User: The target is the SH2 domain of human Src-like-adapter.

Target sequence: WLFEGLGRDKAEELLQLPDTKVGSFMIRESETKKGFYSLSVRHRQVKHYRIFRLPNNWYYISPRLTFQCLEDLVNHYSEVADGLCCVLTTPC

Starting nanobody: EVQLLESGGGEVQPGGSLRLSCAASGFDVEDYVMSWYRQAPGKQREWVSYILGEGRTAYAESVKGRFTISRDNAKNTLYLQMSSLRAEDTAVYYCAKLVEYRDPRGDWGQKLVWGQGTLVTVKP

Here is the predicted structure of the unmutated complex.
């Protein structure tokens, strides 16, 4: 589910292919801001969430829910939407 | 206007204690990730501790068990209780607010808003 160098527009193209379903997702690393990530999720349309960093290098989309690594973030949001448009279902 | 005013620094003997304060204005400390950093002479500024809006805390390994971050939301003030101080803790200590922003190109970024700093000197 982790993509390097893939932009917002390409993510929307891939997540809108005919066989994609609600909750199809990917995580993209920014080419211009290394170490910063975005989550792209298919619902009725594609939604994008910035993944921010804490000073100890933990990750968050919302500062009330923080994660030591991206895998923990994905696992959490695969169990509960918790403020996202939907739960994460299928890696793109 | 956002302002962060640190106080409580001074000279202390090894093994001693100090409590730093950071009075905040222009925002509520409980709504942001608030942190302490420090900069020893000739070194880069390094992270010391943070407190999340809901109260969870984290510490750099070098200060775990000796320093405690806290805040008083009614006074809009951040604290750092320092104990078992060592010579290597000598530094200017800064209060900081973590800010998420959208740059003119529409990309998200993060930055720190700093206070003026307060000097802590641990005498040999």
């Amino acid at each position: 589910w982790l993509f390097e160098g893939l932009g917002r527009d390409k993510a929307e193209e891939l997540l809108q292919l005919p066989d994609t379903k609600v909750g199809s997702f990917m995580i993209r690393e920014s080419e211009t801001k290394k170490g910063f990530y975005s989550l792209s999720v298919r619902h009725r349309q594609v939604k994008h969430y910035r993944i921010f960093r804490l000073p100890n290098n933990w990750y968050y989309i919302s500062p009330r829910l923080t994660f030591q690594c991206l895998e923990d973030l994905v696992n959490h949001y695969s169990e509960v939407a918790d403020g996202l448009c939907c739960v994460l279902t299928t890696p793109c | 206007e956002v302002q962060l005013l640190e106080s409580g620094g001074g000279e202390v003997q090894p093994g001693g204690s100090l409590r730093l304060s950071c009075a905040a204005s222009g925002f509520d400390v409980e709504d942001y990730v608030m942190s302490w950093y420090r900069q020893a002479p000739g070194k880069q500024r390094e992270w010391v501790s943070y407190i999340l809006g809901e109260g969870r805390t984290a510490y750099a390994e070098s200060v775990k068990g000796r320093f405690t971050i806290s805040r008083d939301n009614a006074k809009n003030t951040l604290y750092l209780q320092m104990s078992s101080l060592r010579a290597e803790d000598t530094a200017v200590y800064y209060c900081a607010k973590l800010v998420e922003y959208r740059d003119p190109r529409g990309d998200w970024g993060q930055k720190l808003v700093w206070g003026q700093g307060t000097l802590v000197t641990v005498k040999p």

Where is the binding site?

Reply: It spans strands carrying target Phe52, Leu54 and Tyr60, and loops carrying Pro55, Asn56 and Arg64. Numbering is sequential along each chain, not an antibody scheme. All structures and outcomes here are computed predictions, and real binding may differ.

User: Is p.Val33Ile + p.Gly109Gln an improvement over the starting design?

Reply: No, it's predicted to be on par, so the start remains the working design. In CDR1, the longer Ile33 keeps valine's contact with target Leu54 and adds Tyr60 and Pro63. In CDR3, Gln109 only grazes the target, as glycine does. Losses elsewhere, including a salt bridge to target Lys33, may offset the added packing.

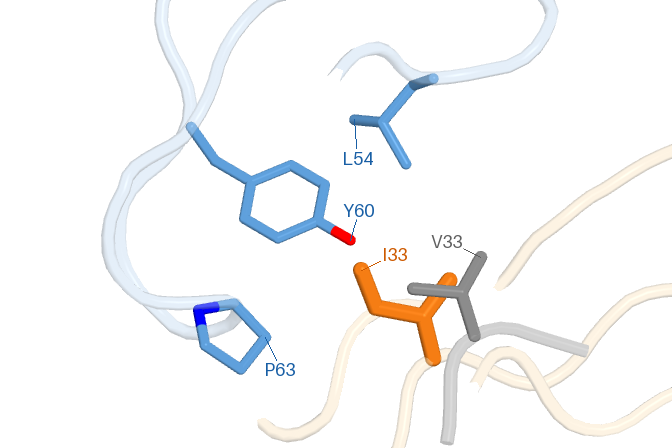
p.Val33Ile, with the old side chain gray, the new one orange, and target Leu54, Tyr60 and Pro63 blue. Each close-up shows one of several predicted models, with close polar atoms joined by dashes; the text counts only contacts that most of the models share.

User: Is p.Tyr50Met + p.Glu100Val + p.Gln110Glu likely to gain or lose affinity?

Reply: It's predicted to lose a great deal. Binder Tyr50 originally hydrogen-bonds to target Asn56, while Glu100 and Gln110 both bond to target Tyr60. Disturbing these bonds together may be too costly, but the variant cannot be placed reliably, and no single substitution can be blamed.

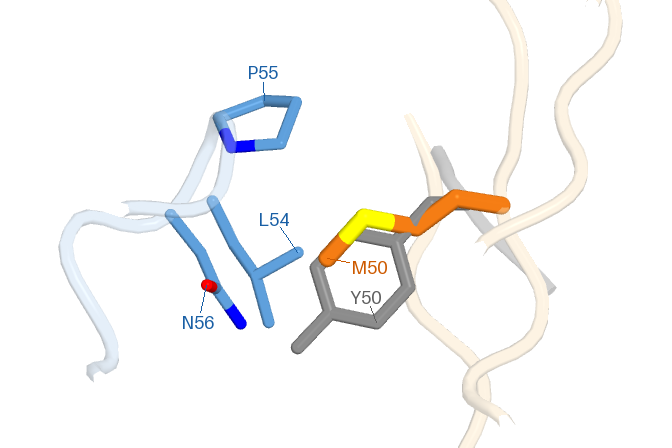
p.Tyr50Met with target Leu54, Pro55 and Asn56.

User: Would p.Gly53Leu + p.Gly109Gln be expected to raise or lower binding?

Reply: Raise it, by prediction, and this becomes the working design. In CDR2, Gly53 has no lasting contact, whereas leucine lies against target Pro63 and Arg64, plausibly covering their nonpolar carbons. Binder Gln109 now hydrogen-bonds to target Lys33, which loses its salt bridge to binder Asp103. This comparison alone cannot divide the credit.

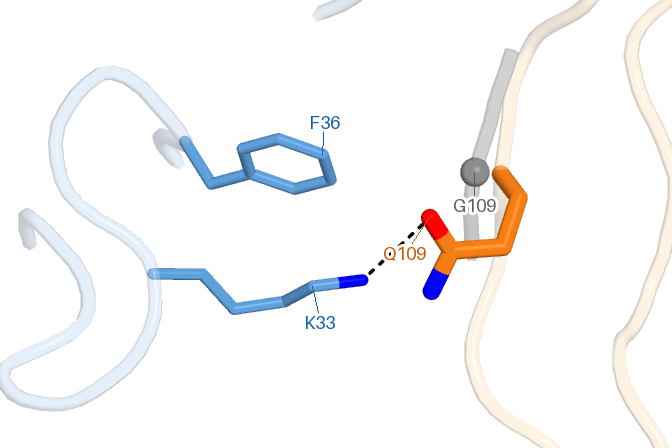
p.Gly109Gln with target Lys33 and Phe36.

User: What's the binding verdict on p.Glu100Trp?

Reply: Unfavorable: weaker predicted binding. Tryptophan keeps glutamate's contacts with target Phe52 and Tyr60 and adds Pro63. However, binder Val33 and Leu52 leave target Leu54, and binder Trp108 stops packing against target Arg50, suggesting that the bulky ring unsettles the surrounding fit.

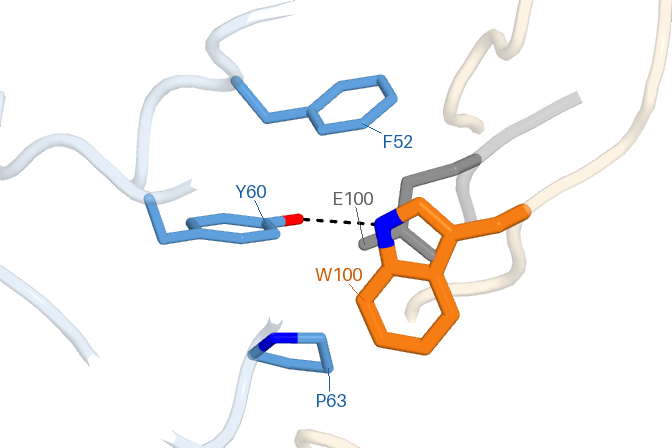
p.Glu100Trp with target Phe52, Tyr60 and Pro63.

User: Is p.Glu100Ile an improvement over the working design?

Reply: No, it's a predicted step backward. Isoleucine still meets target Phe52 but gives up both packing and hydrogen bonding with Tyr60, and the same surrounding contacts disappear as with tryptophan. Branching close to the backbone may fit poorly here.

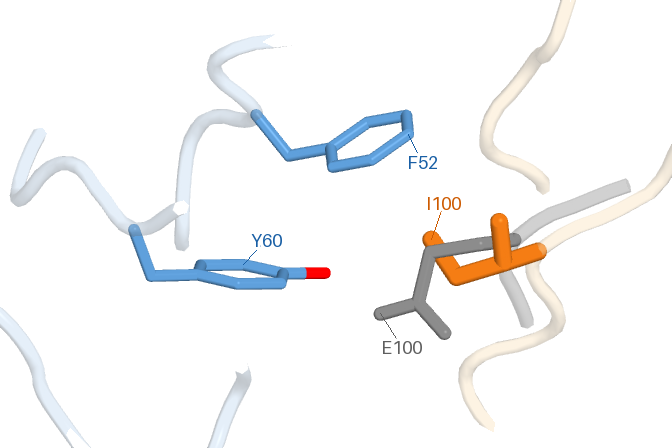
p.Glu100Ile with target Phe52 and Tyr60.

User: Assess whether p.Leu53Phe + p.Glu100Tyr is likely to gain or lose affinity.

Reply: A large loss is expected. Binder Leu53 rests against target Pro63 and Arg64, and Glu100 against target Phe52 and Tyr60. Two aromatic replacements might crowd these surfaces, but no dependable bound structure emerges to show it.

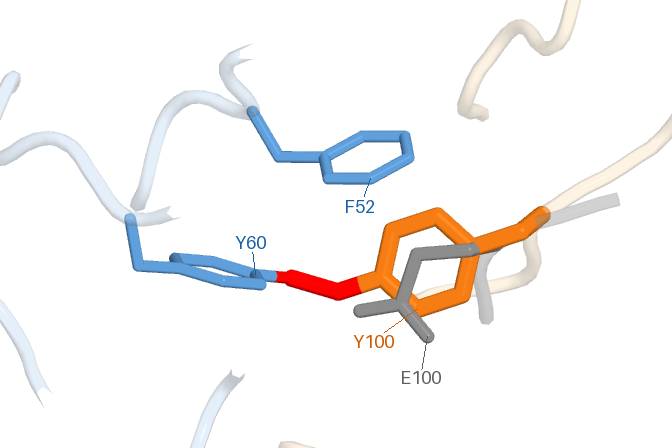
p.Glu100Tyr with target Phe52 and Tyr60.

User: Would p.Val33Ile alone raise or lower the working design's binding?

Reply: It's expected to raise it, and is carried forward. Isoleucine's extra carbon extends the packing from target Leu54 to Tyr60 and Pro63, although binder Leu52 loses that leucine. This design differs from the earlier, neutral Ile33 design only by Leu53, so binder Leu53 appears to contribute too.

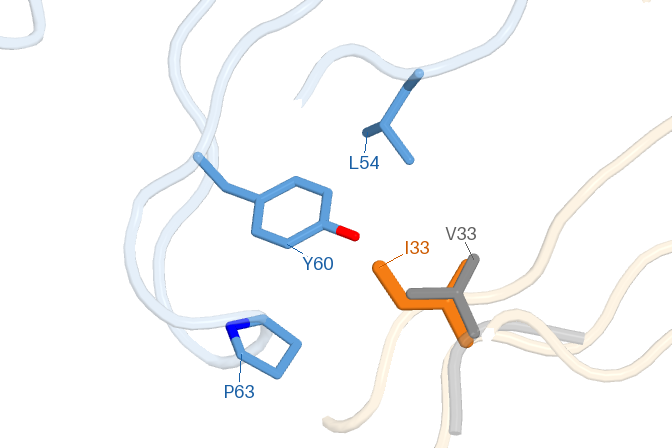
p.Val33Ile with target Leu54, Tyr60 and Pro63.

User: What's the verdict on p.Asp28Arg + p.Arg56Gly + p.Glu100Leu?

Reply: Favorable: slightly stronger predicted binding, so all three join the working design. Binder Leu100 loses glutamate's hydrogen bond to target Tyr60 and its Pro63 contact, but packs against both Phe52 and Tyr60, rings that suit a nonpolar partner. Binder Gly56 gives up arginine's bond to target Thr66, and position 28 has no stable contact either way. Binder Ile33 also slips off target Leu54 and Tyr60. The contacts don't explain the gain.

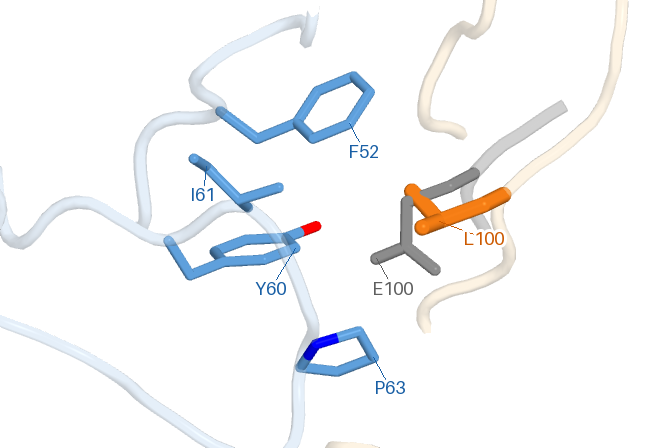
p.Glu100Leu with target Phe52, Tyr60, Ile61 and Pro63.

User: Is p.Leu98Ile + p.Trp108Asp an improvement?

Reply: No, it's modelled as on par and isn't kept. Binder position 98 only brushes target Leu54 and Tyr60 with either residue. Asp108 loses tryptophan's packing against target Phe52 and its backbone hydrogen bond to Arg50. Renewed packing by binder Ile33 and Leu52 may compensate.

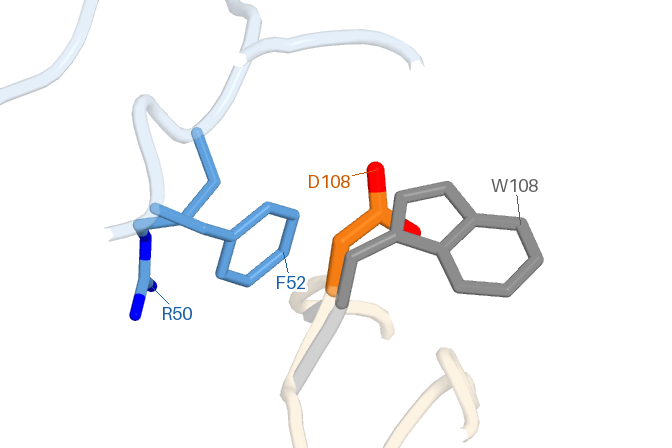
p.Trp108Asp with target Arg50 and Phe52.

User: Is p.Ala58Lys likely to gain or lose affinity?

Reply: It's predicted to lose affinity. Binder Ala58 skims target Asn56, while lysine reaches target Trp58. Contacts are added, so they offer no clear explanation, though partly burying a charge could carry a cost.

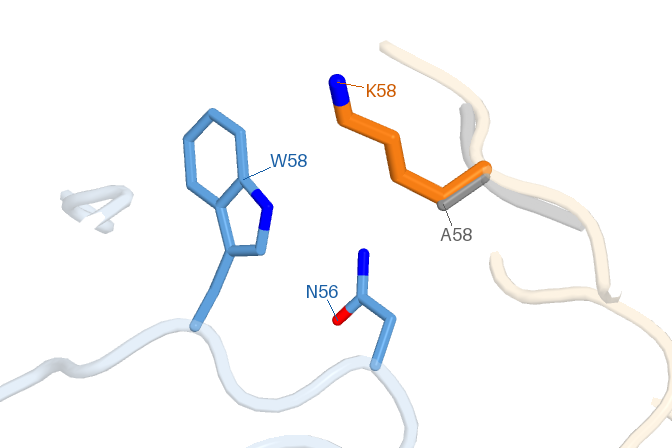
p.Ala58Lys with target Asn56 and Trp58.

User: Would p.Gln109Lys raise or lower binding?

Reply: Neither; predicted binding holds, and glutamine stays. Binder Gln109 now only grazes target Arg50 and Phe52, while lysine brings positive charge near target Lys33 and Arg50. A new salt bridge between binder Glu54 and target Arg64 may balance that repulsion.

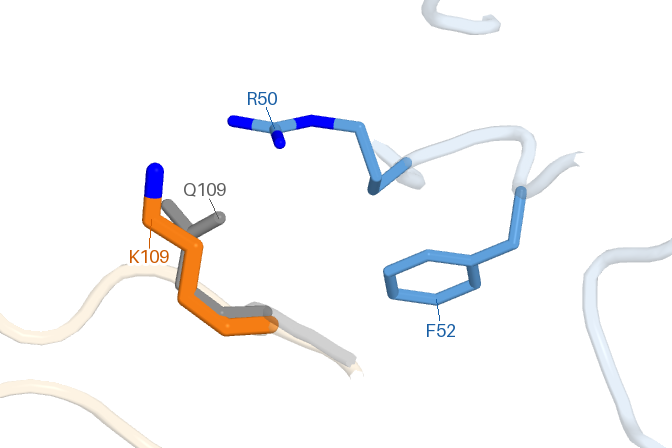
p.Gln109Lys with target Arg50 and Phe52.

User: What's the binding verdict on p.Leu98Phe + p.Gln109Trp?

Reply: Unfavorable: weaker computed binding. Both original residues make only glancing contact, whereas Phe98 meets target Pro55 and Trp109 meets target Arg50. Binder Leu53, however, loses target Arg64, so the larger rings may shift the nanobody away from a useful contact.

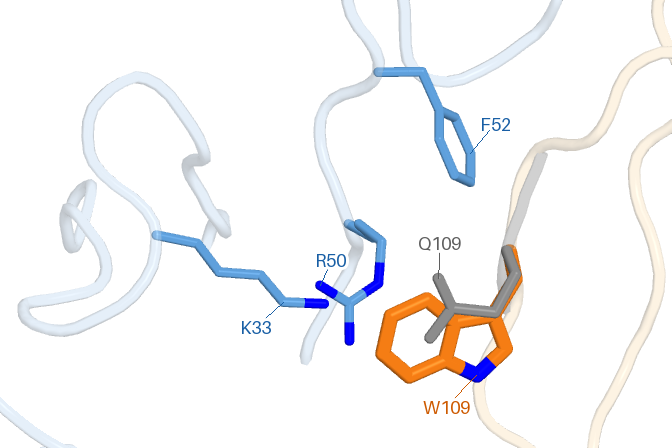
p.Gln109Trp with target Lys33, Arg50 and Phe52.

User: Does p.Leu98Gln + p.Asp107Ser improve on the working design?

Reply: No, it's predicted to be a large step backward. Gln98 hydrogen-bonds to target Tyr60, which leucine hardly reaches, and Ser107 replaces aspartate's salt bridge to target Arg8 with a hydrogen bond. Binder Leu100 also loses target Tyr60, and Leu53 loses target Arg64. The missing charge pair, the disturbed packing or both could be responsible.

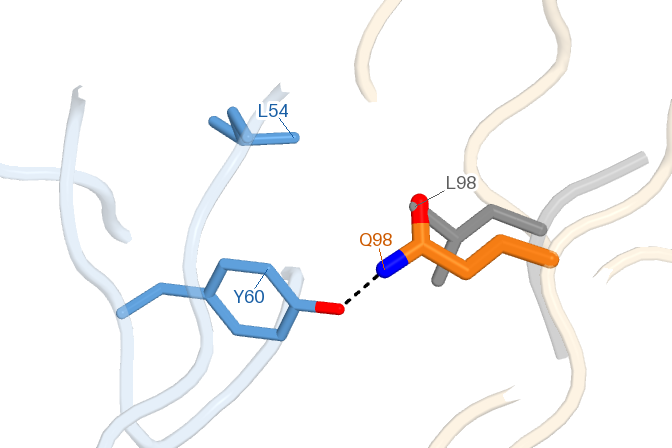
p.Leu98Gln with target Leu54 and Tyr60.

User: Assess whether p.Glu30Arg + p.Gln109Ser + p.Gln110Glu is likely to gain or lose affinity.

Reply: Likely neither; predicted affinity holds, and the working design stands. Binder position 30 makes no lasting contact before or after. Ser109 gains a hydrogen bond to target Arg50, while Glu110 keeps target Phe52 and Tyr60 but loses the bond to Arg53's backbone, plausibly because glutamate lacks an amide donor. These changes may cancel.

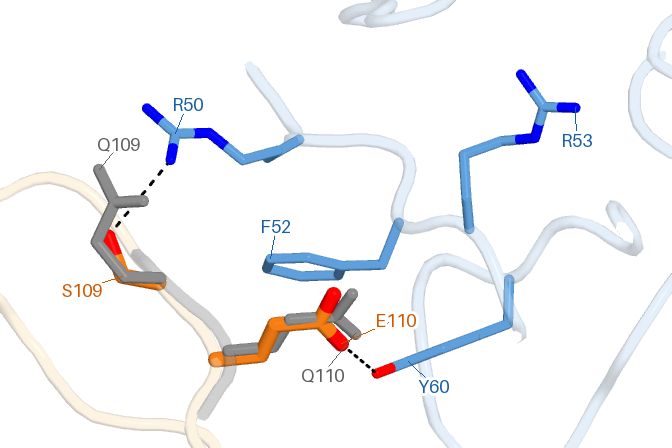
p.Gln109Ser + p.Gln110Glu with target Arg50, Phe52, Arg53 and Tyr60.

User: Which design ranks best overall?

Reply: The one carrying p.Asp28Arg + p.Val33Ile + p.Gly53Leu + p.Arg56Gly + p.Glu100Leu + p.Gly109Gln. It's predicted to bind far better than the start, with moderate confidence in its interface.

Final sequence: EVQLLESGGGEVQPGGSLRLSCAASGFRVEDYIMSWYRQAPGKQREWVSYILLEGGTAYAESVKGRFTISRDNAKNTLYLQMSSLRAEDTAVYYCAKLVLYRDPRGDWQQKLVWGQGTLVTVKP

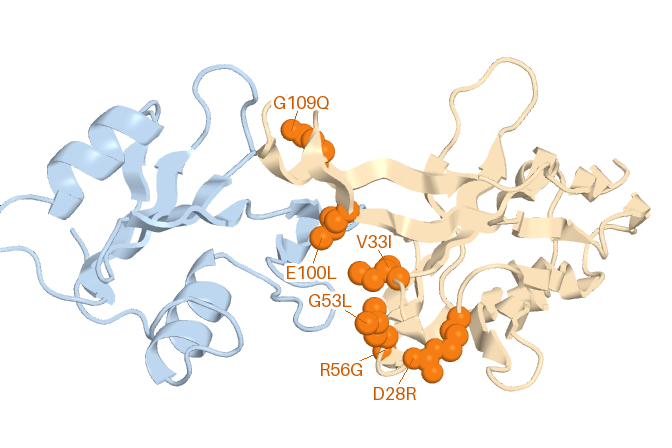
The final complex, with the target pale blue, the binder pale orange and side chains differing from the start as orange spheres.

User: What does this target want from a binder?

Reply: The predictions favor medium-sized aliphatic side chains: Ile33 against target Pro63, Leu53 against target Pro63 and Arg64, and Leu100 against target Phe52 and Tyr60, where glutamate also serves. The binder's aromatic Trp47 and Tyr50 cover target Pro55 and Asn56. Among polar contacts, binder Asp107 pairs with target Arg8, and Gln110 bonds to target Tyr60 and the Arg53 backbone. Binder positions 108 to 110 tolerate some variation.

In the binder, the predictions disfavor tryptophan or isoleucine at 100 and lysine at 58. They also disfavor paired aromatics at 53 and 100 or at 98 and 109, Gln98 with Ser107, and Met50 with Val100 and Glu110, though these are judged only as combinations. Overall, they favor side chains that fit while preserving the surrounding packing.